A leucine on a helix of molt-inhibiting hormone, from the crayfish Procambarus clarkii, lies where the binding loops of the starting nanobody meet, with both nonpolar and charged side chains around it. All structures and binding outcomes here are model predictions, and experiments might show something different.

Target: RYVFEECPGVMGNRAVHGKVTRVCEDCYNVFRDTDVLAGCRKGCFSSEMFKLCLLAMERVEEFPDFKRWIGILNA

Starting binder: QLQLVESGGGLVQAGGSMRLSCAASGSISDSVMGWHRQAPGKQRELVAAILGGLKIYDDSVKGRFTISRDNTKNTVYLQMNSLKVEDTAVYYCARIEDLFNESLYWGQGTQVTVSS

Predicted structure:
């Protein structure tokens, strides 16, 4: 069984998907931990690990944007 | 119901070290756990957080404080080195339930006083 698949709201929102994917890639580059990367992507980026990644990279000011974008991808 | 109990606070000289502990009444292995502090007359601020292998720190404590956890003891630690007078505060353990909405579950707090 696969760990993670397509987001339900990805059709027509590939740019948003790219933005959240980049966050998890950048987070992995900082921590170099595959469990961090997997956790970051979990639940179509709705996980607390994703939010901690933003916090760790000092991107708290972007929380409202990512909250909205993650909502779109999970629709 | 999860309960969080902090311990290890007290009086310490500037430049000294202290380790705080936070014992949880239930499993914390899948939870975001954090330490916050509140100095007199100030708002509570995040000091450090941990989930899995990811650890984050406020800039004011980077290089001096280390958060860690022991999932077998359901305990979170904050090792504080090179302590400064401005680190004086009540330190709270927290389970962070939603970072976007700032939904947190708090312990009772432990006082840390750093004297010059």
């Amino acid at each position: 069984r696969y760990v993670f698949e397509e987001c339900p709201g990805v059709m027509g929102n590939r740019a948003v998907h790219g933005k959240v994917t980049r966050v998890c890639e950048d987070c992995y580059n900082v921590f170099r931990d595959t469990d961090v990367l997997a956790g970051c992507r979990k639940g179509c980026f709705s996980s607390e690990m994703f939010k901690l990644c933003l916090l760790a990279m000092e991107r708290v000011e972007e929380f409202p944007d990512f909250k909205r974008w993650i909502g779109i991808l999970n629709a | 119901q999860l309960q969080l109990v902090e311990s290890g606070g007290g009086l310490v000289q500037a430049g000294g070290s202290m380790r705080l502990s936070c014992a949880a009444s239930g499993s914390i292995s899948d939870s975001v756990m954090g330490w916050h502090r509140q100095a007199p007359g100030k708002q509570r601020e995040l000091v450090a957080a941990i989930l899995g292998g990811l650890k984050i720190y406020d800039d004011s404590v980077k290089g001096r404080f280390t958060i860690s956890r022991d999932n077998t003891k359901n305990t979170v630690y904050l090792q504080m080195n090179s302590l400064k007078v401005e680190d004086t505060a009540v330190y709270y353990c927290a389970r962070i339930e939603d970072l976007f909405n700032e939904s947190l579950y708090w312990g009772q707090g432990t006082q840390v006083t750093v004297s010059s």

Residues are numbered sequentially along each chain, without an antibody numbering scheme.

## Mutant 1

Problem: How does I56A affect the predicted favourability of binding?

Solution: It goes up, and I56A is carried forward. In CDR2, alanine keeps isoleucine's contacts with target Leu55 and Ala56. The binder's framework Leu46 now reaches target Leu55, while binder Val32 leaves target Leu52. A smaller side chain may let this helix settle closer to the framework.

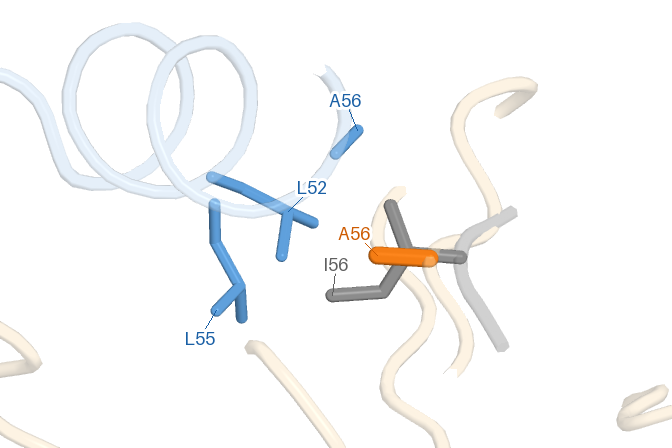
I56A beside target Leu52, Leu55 and Ala56, with the old side chain gray, the new one orange and target residues blue. Throughout, dashed lines are the polar contacts of just the one model drawn; the text counts only contacts that most of the models share.

## Mutant 2

Problem: Is the binder predicted to bind better with E97F?

Solution: No, about the same, so Glu97 stays. Either side chain at this CDR3 position only grazes target Glu48, which may be why losing the charge matters little. Binder Phe100 adds a contact with target Leu54, to no clear benefit.

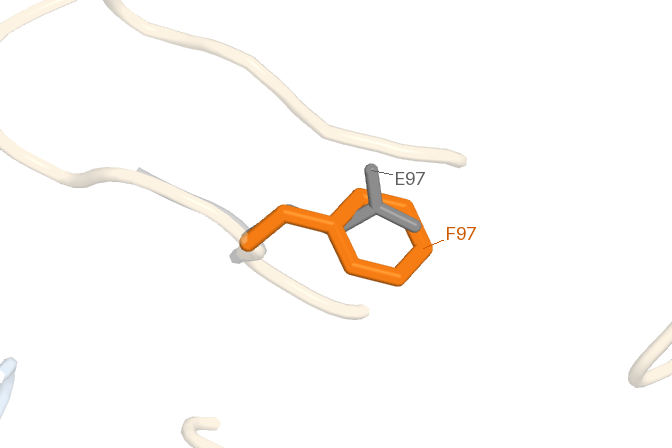
E97F, with no target residue near enough to draw.

## Mutant 3

Problem: Quick check on F100E: predicted gain, loss or wash?

Solution: A large loss, so Phe100 stays. Its ring in CDR3 rests against target Lys51, Phe63, Phe66, Lys67 and Ile70, whereas glutamate meets only target Pro64. The binder shifts, and its Leu54 leaves target Val36 and Cys53. A carboxylate is probably a poor fit for the largely nonpolar patch that the ring covers.

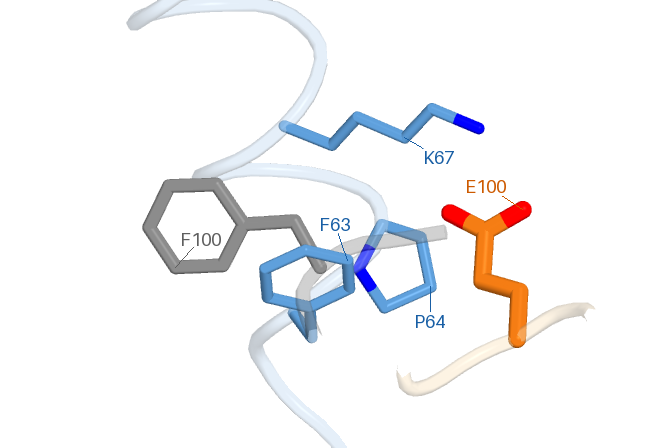
F100E near target Phe63, Pro64 and Lys67, with the old binder overlaid on the new pose.

## Mutant 4

Problem: Is the L51M mutant expected to bind more tightly than the best design so far?

Solution: No, about as tightly, and it is set aside. Methionine and leucine both lie against target Glu48 and Met49, suggesting that either nonpolar chain can fill this CDR2 spot. Binder Ala56 loses touch with target Leu55 at no evident cost.

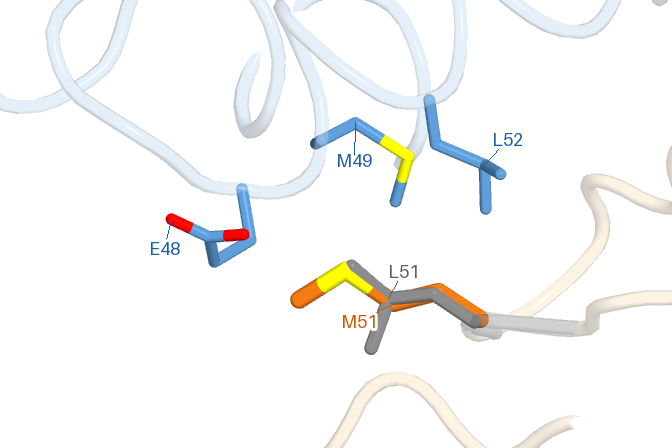
L51M beside target Glu48, Met49 and Leu52.

## Mutant 5

Problem: What does I50L+G53N do to the computed favourability of binding?

Solution: It falls sharply, and neither replacement is kept. In CDR2, Ile50 only brushes target Leu52, and Gly53 skims target Phe31, Asp33 and Val36. The mutant cannot be placed reliably on the target. The loop may need glycine's backbone freedom or isoleucine's shape, but the two effects cannot be separated.

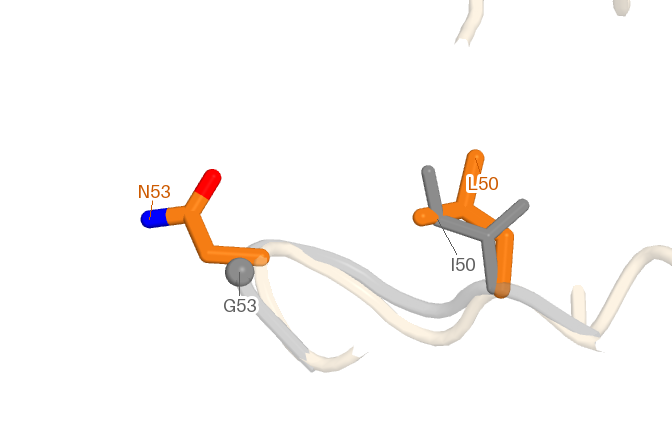
I50L+G53N, with the old binder overlaid on the new pose and no target residue close enough to show.

## Mutant 6

Problem: Does L54V+K55T give better predicted binding?

Solution: Yes, better, and both CDR2 replacements are carried forward. Valine keeps leucine's contacts with target Phe31, Val36, Met49 and Leu52, and trades target Cys53 for Cys27. Its compact shape may suit this hydrophobic pocket. Binder position 55 stays at the fringe of target Phe31 and Ala56, and binder Leu46 leaves target Leu55. This comparison alone cannot credit either replacement.

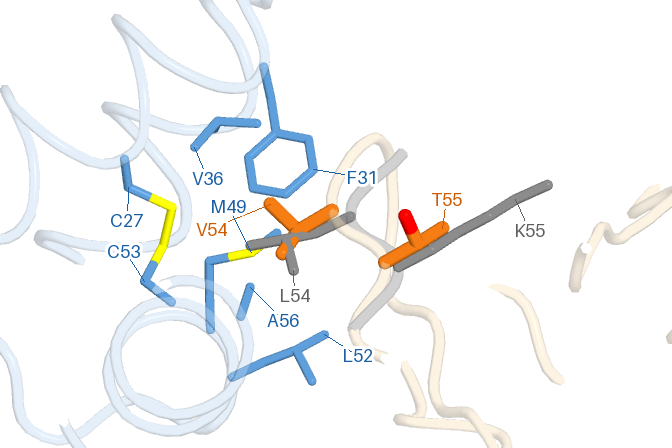
L54V+K55T among target Cys27, Phe31, Val36, Met49, Leu52, Cys53 and Ala56.

## Mutant 7

Problem: Is A49L a modelled gain, loss or wash?

Solution: A wash, so Ala49 remains in CDR2. Alanine hardly reaches target Leu52, while leucine sits against both it and target Leu55. Target Leu55 also regains binder Leu46 but loses binder Ala56. The added bulk may rearrange the packing without improving it.

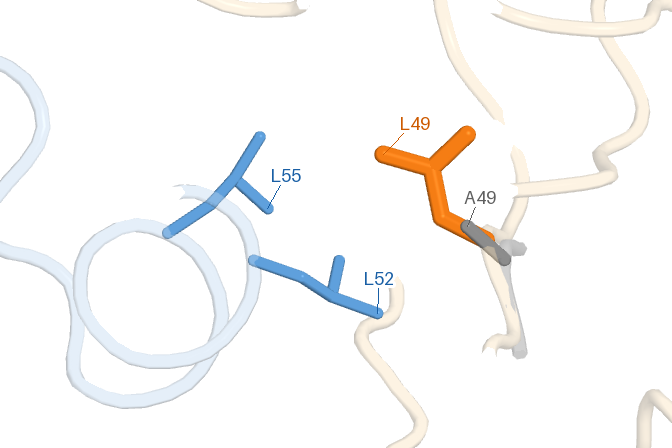
A49L beside target Leu52 and Leu55.

## Mutant 8

Problem: Is V32M+E97K predicted to bind more tightly than the best design so far?

Solution: No, about as tightly, and the pair is dropped. In CDR1, methionine keeps valine's contact with target Glu48 and extends to target Leu52. Binder Lys97, like the glutamate before it, scarcely meets target Glu48, so the charge reversal yields no salt bridge.

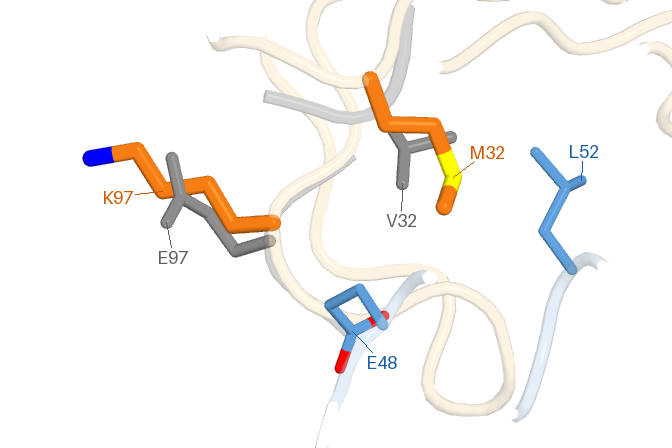
V32M+E97K with target Glu48 and Leu52.

## Mutant 9

Problem: How does the predicted favourability of binding respond to V54L?

Solution: It goes down, so Val54 stays. Leucine returns to the same pocket, touching target Cys53 instead of Cys27. Binder Leu51 loses target Glu48, although binder Leu46 and Lys62 pick up target Leu55 and Glu58, respectively. Because binder Thr55 is unchanged, this isolates a benefit of valine, plausibly a more comfortable fit.

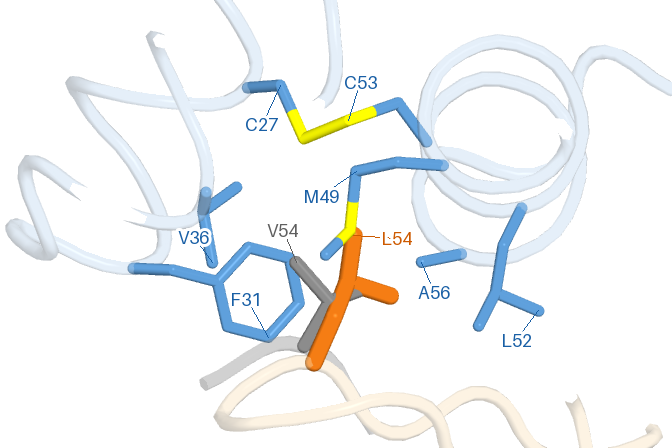
V54L among target Cys27, Phe31, Val36, Met49, Leu52, Cys53 and Ala56.

## Mutant 10

Problem: Is binding expected to be better with E97R?

Solution: No, about the same, and Glu97 is retained. Despite its length and positive charge, arginine makes only the same glancing contact with target Glu48. Binder Phe100 gains target Leu54. With phenylalanine also neutral here, binder position 97 appears peripheral.

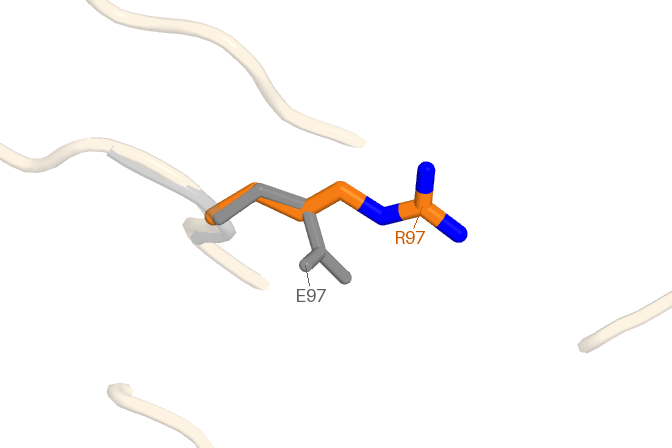
E97R, with no target residue within drawing range.

## Mutant 11

Problem: Quick check on L51V+F100I: computed gain, loss or wash?

Solution: A heavy loss, and both are discarded. In the best design so far, binder Leu51 touches target Glu48 and Met49, while binder Phe100 lies against target Lys51, Val60 and Phe63. The mutant has no dependable bound arrangement. Smaller, beta-branched side chains may fill these sites poorly despite being nonpolar, though either replacement could be responsible.

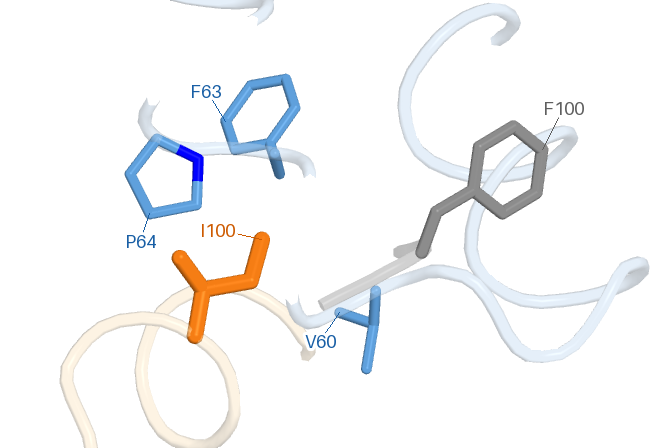
F100I near target Val60, Phe63 and Pro64, with the old binder overlaid on the new pose.

## Mutant 12

Problem: Is I50F+L51V modelled to bind more tightly than the best design so far?

Solution: No, far less tightly, so neither is kept. Beforehand, binder Ile50 grazes target Leu52, and binder Leu51 rests on target Glu48 and Met49. Afterwards, the placement is too uncertain to assign contacts. L51V also appears in the previous mutant, which makes it a suspect, but a bulky Phe50 could itself distort CDR2.

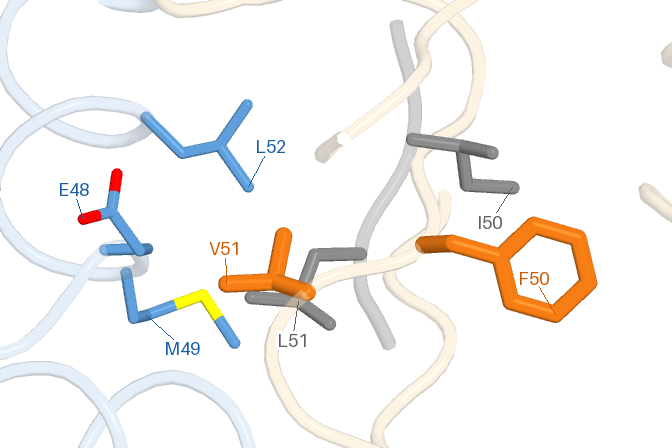
I50F+L51V with target Glu48, Met49 and Leu52.

## Mutant 13

Problem: How does L51F+F100Q change the expected favourability of binding?

Solution: It drops steeply, and the pair is rejected. Binder Leu51's contacts with target Glu48 and Met49, and binder Phe100's with target Lys51, Val60 and Phe63, give way to an unreliable placement. Losing the ring at position 100 fits the earlier losses, although crowding at position 51 may contribute.

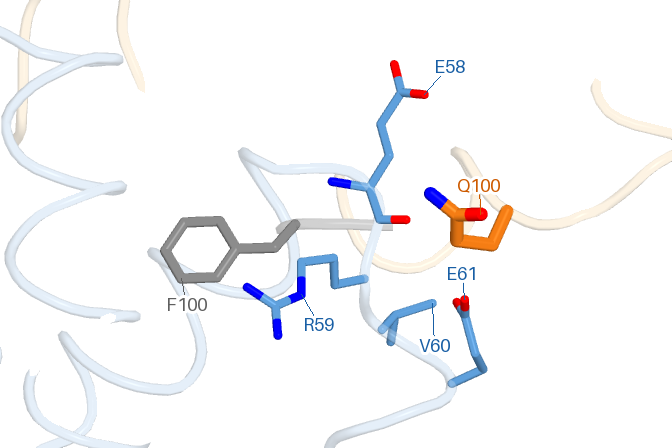
F100Q near target Glu58, Arg59, Val60 and Glu61, with the old binder overlaid on the new pose.

## Mutant 14

Problem: Is the binder predicted to bind better with S31Y?

Solution: Yes, better, and S31Y is kept. Neither serine nor tyrosine at this CDR1 position holds a consistent target contact, so direct contacts do not explain the gain. Neighbouring binder Val32 regains target Leu52, which may reflect an indirect effect on the loop.

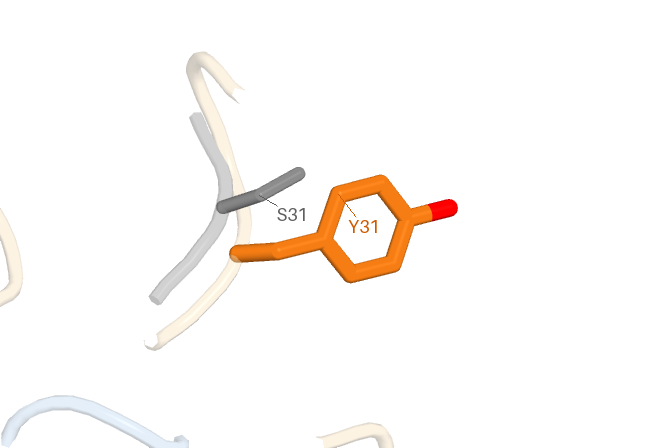
S31Y, with no target residue close enough to appear.

## What the target wants

The best design overall carries S31Y+L54V+K55T+I56A. It has a confidently modelled interface and is predicted to bind far better than the start.

Final binder: QLQLVESGGGLVQAGGSMRLSCAASGSISDYVMGWHRQAPGKQRELVAAILGGVTAYDDSVKGRFTISRDNTKNTVYLQMNSLKVEDTAVYYCARIEDLFNESLYWGQGTQVTVSS

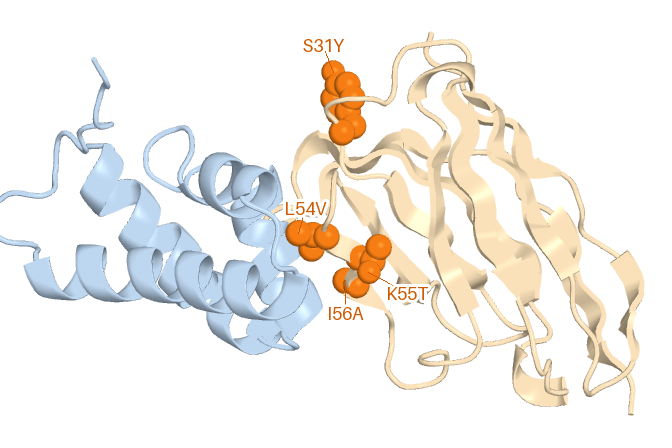
The whole final complex, with the target pale blue, the binder pale orange and side chains that differ from the start as orange spheres.

The predictions favour well-fitted nonpolar side chains in CDR2 and CDR3. Binder Phe100 covers the patch around target Phe63, Phe66 and Ile70, and every mutant lacking this ring fares far worse. Valine is preferred to leucine at binder position 54, against target Phe31, Val36, Met49 and Leu52. Alanine is preferred to isoleucine at binder position 56, facing target Leu55 and Ala56. Binder position 51 accepts leucine or methionine, and binder Tyr31 seems to help indirectly.

Polar contacts complete the modelled interface, though no replacement tests them. Binder Asp98 and Lys62 form salt bridges with target Lys51 and Glu58, respectively. The backbone of binder Leu99 hydrogen-bonds to target Glu48, and binder Asn101 to target Lys67.

The predictions give little reason to add bulk at binder positions 32 or 49, or to change the charge at 97. They argue against replacing Phe100, and against the paired CDR2 replacements I50L+G53N and I50F+L51V, whose individual effects remain unresolved.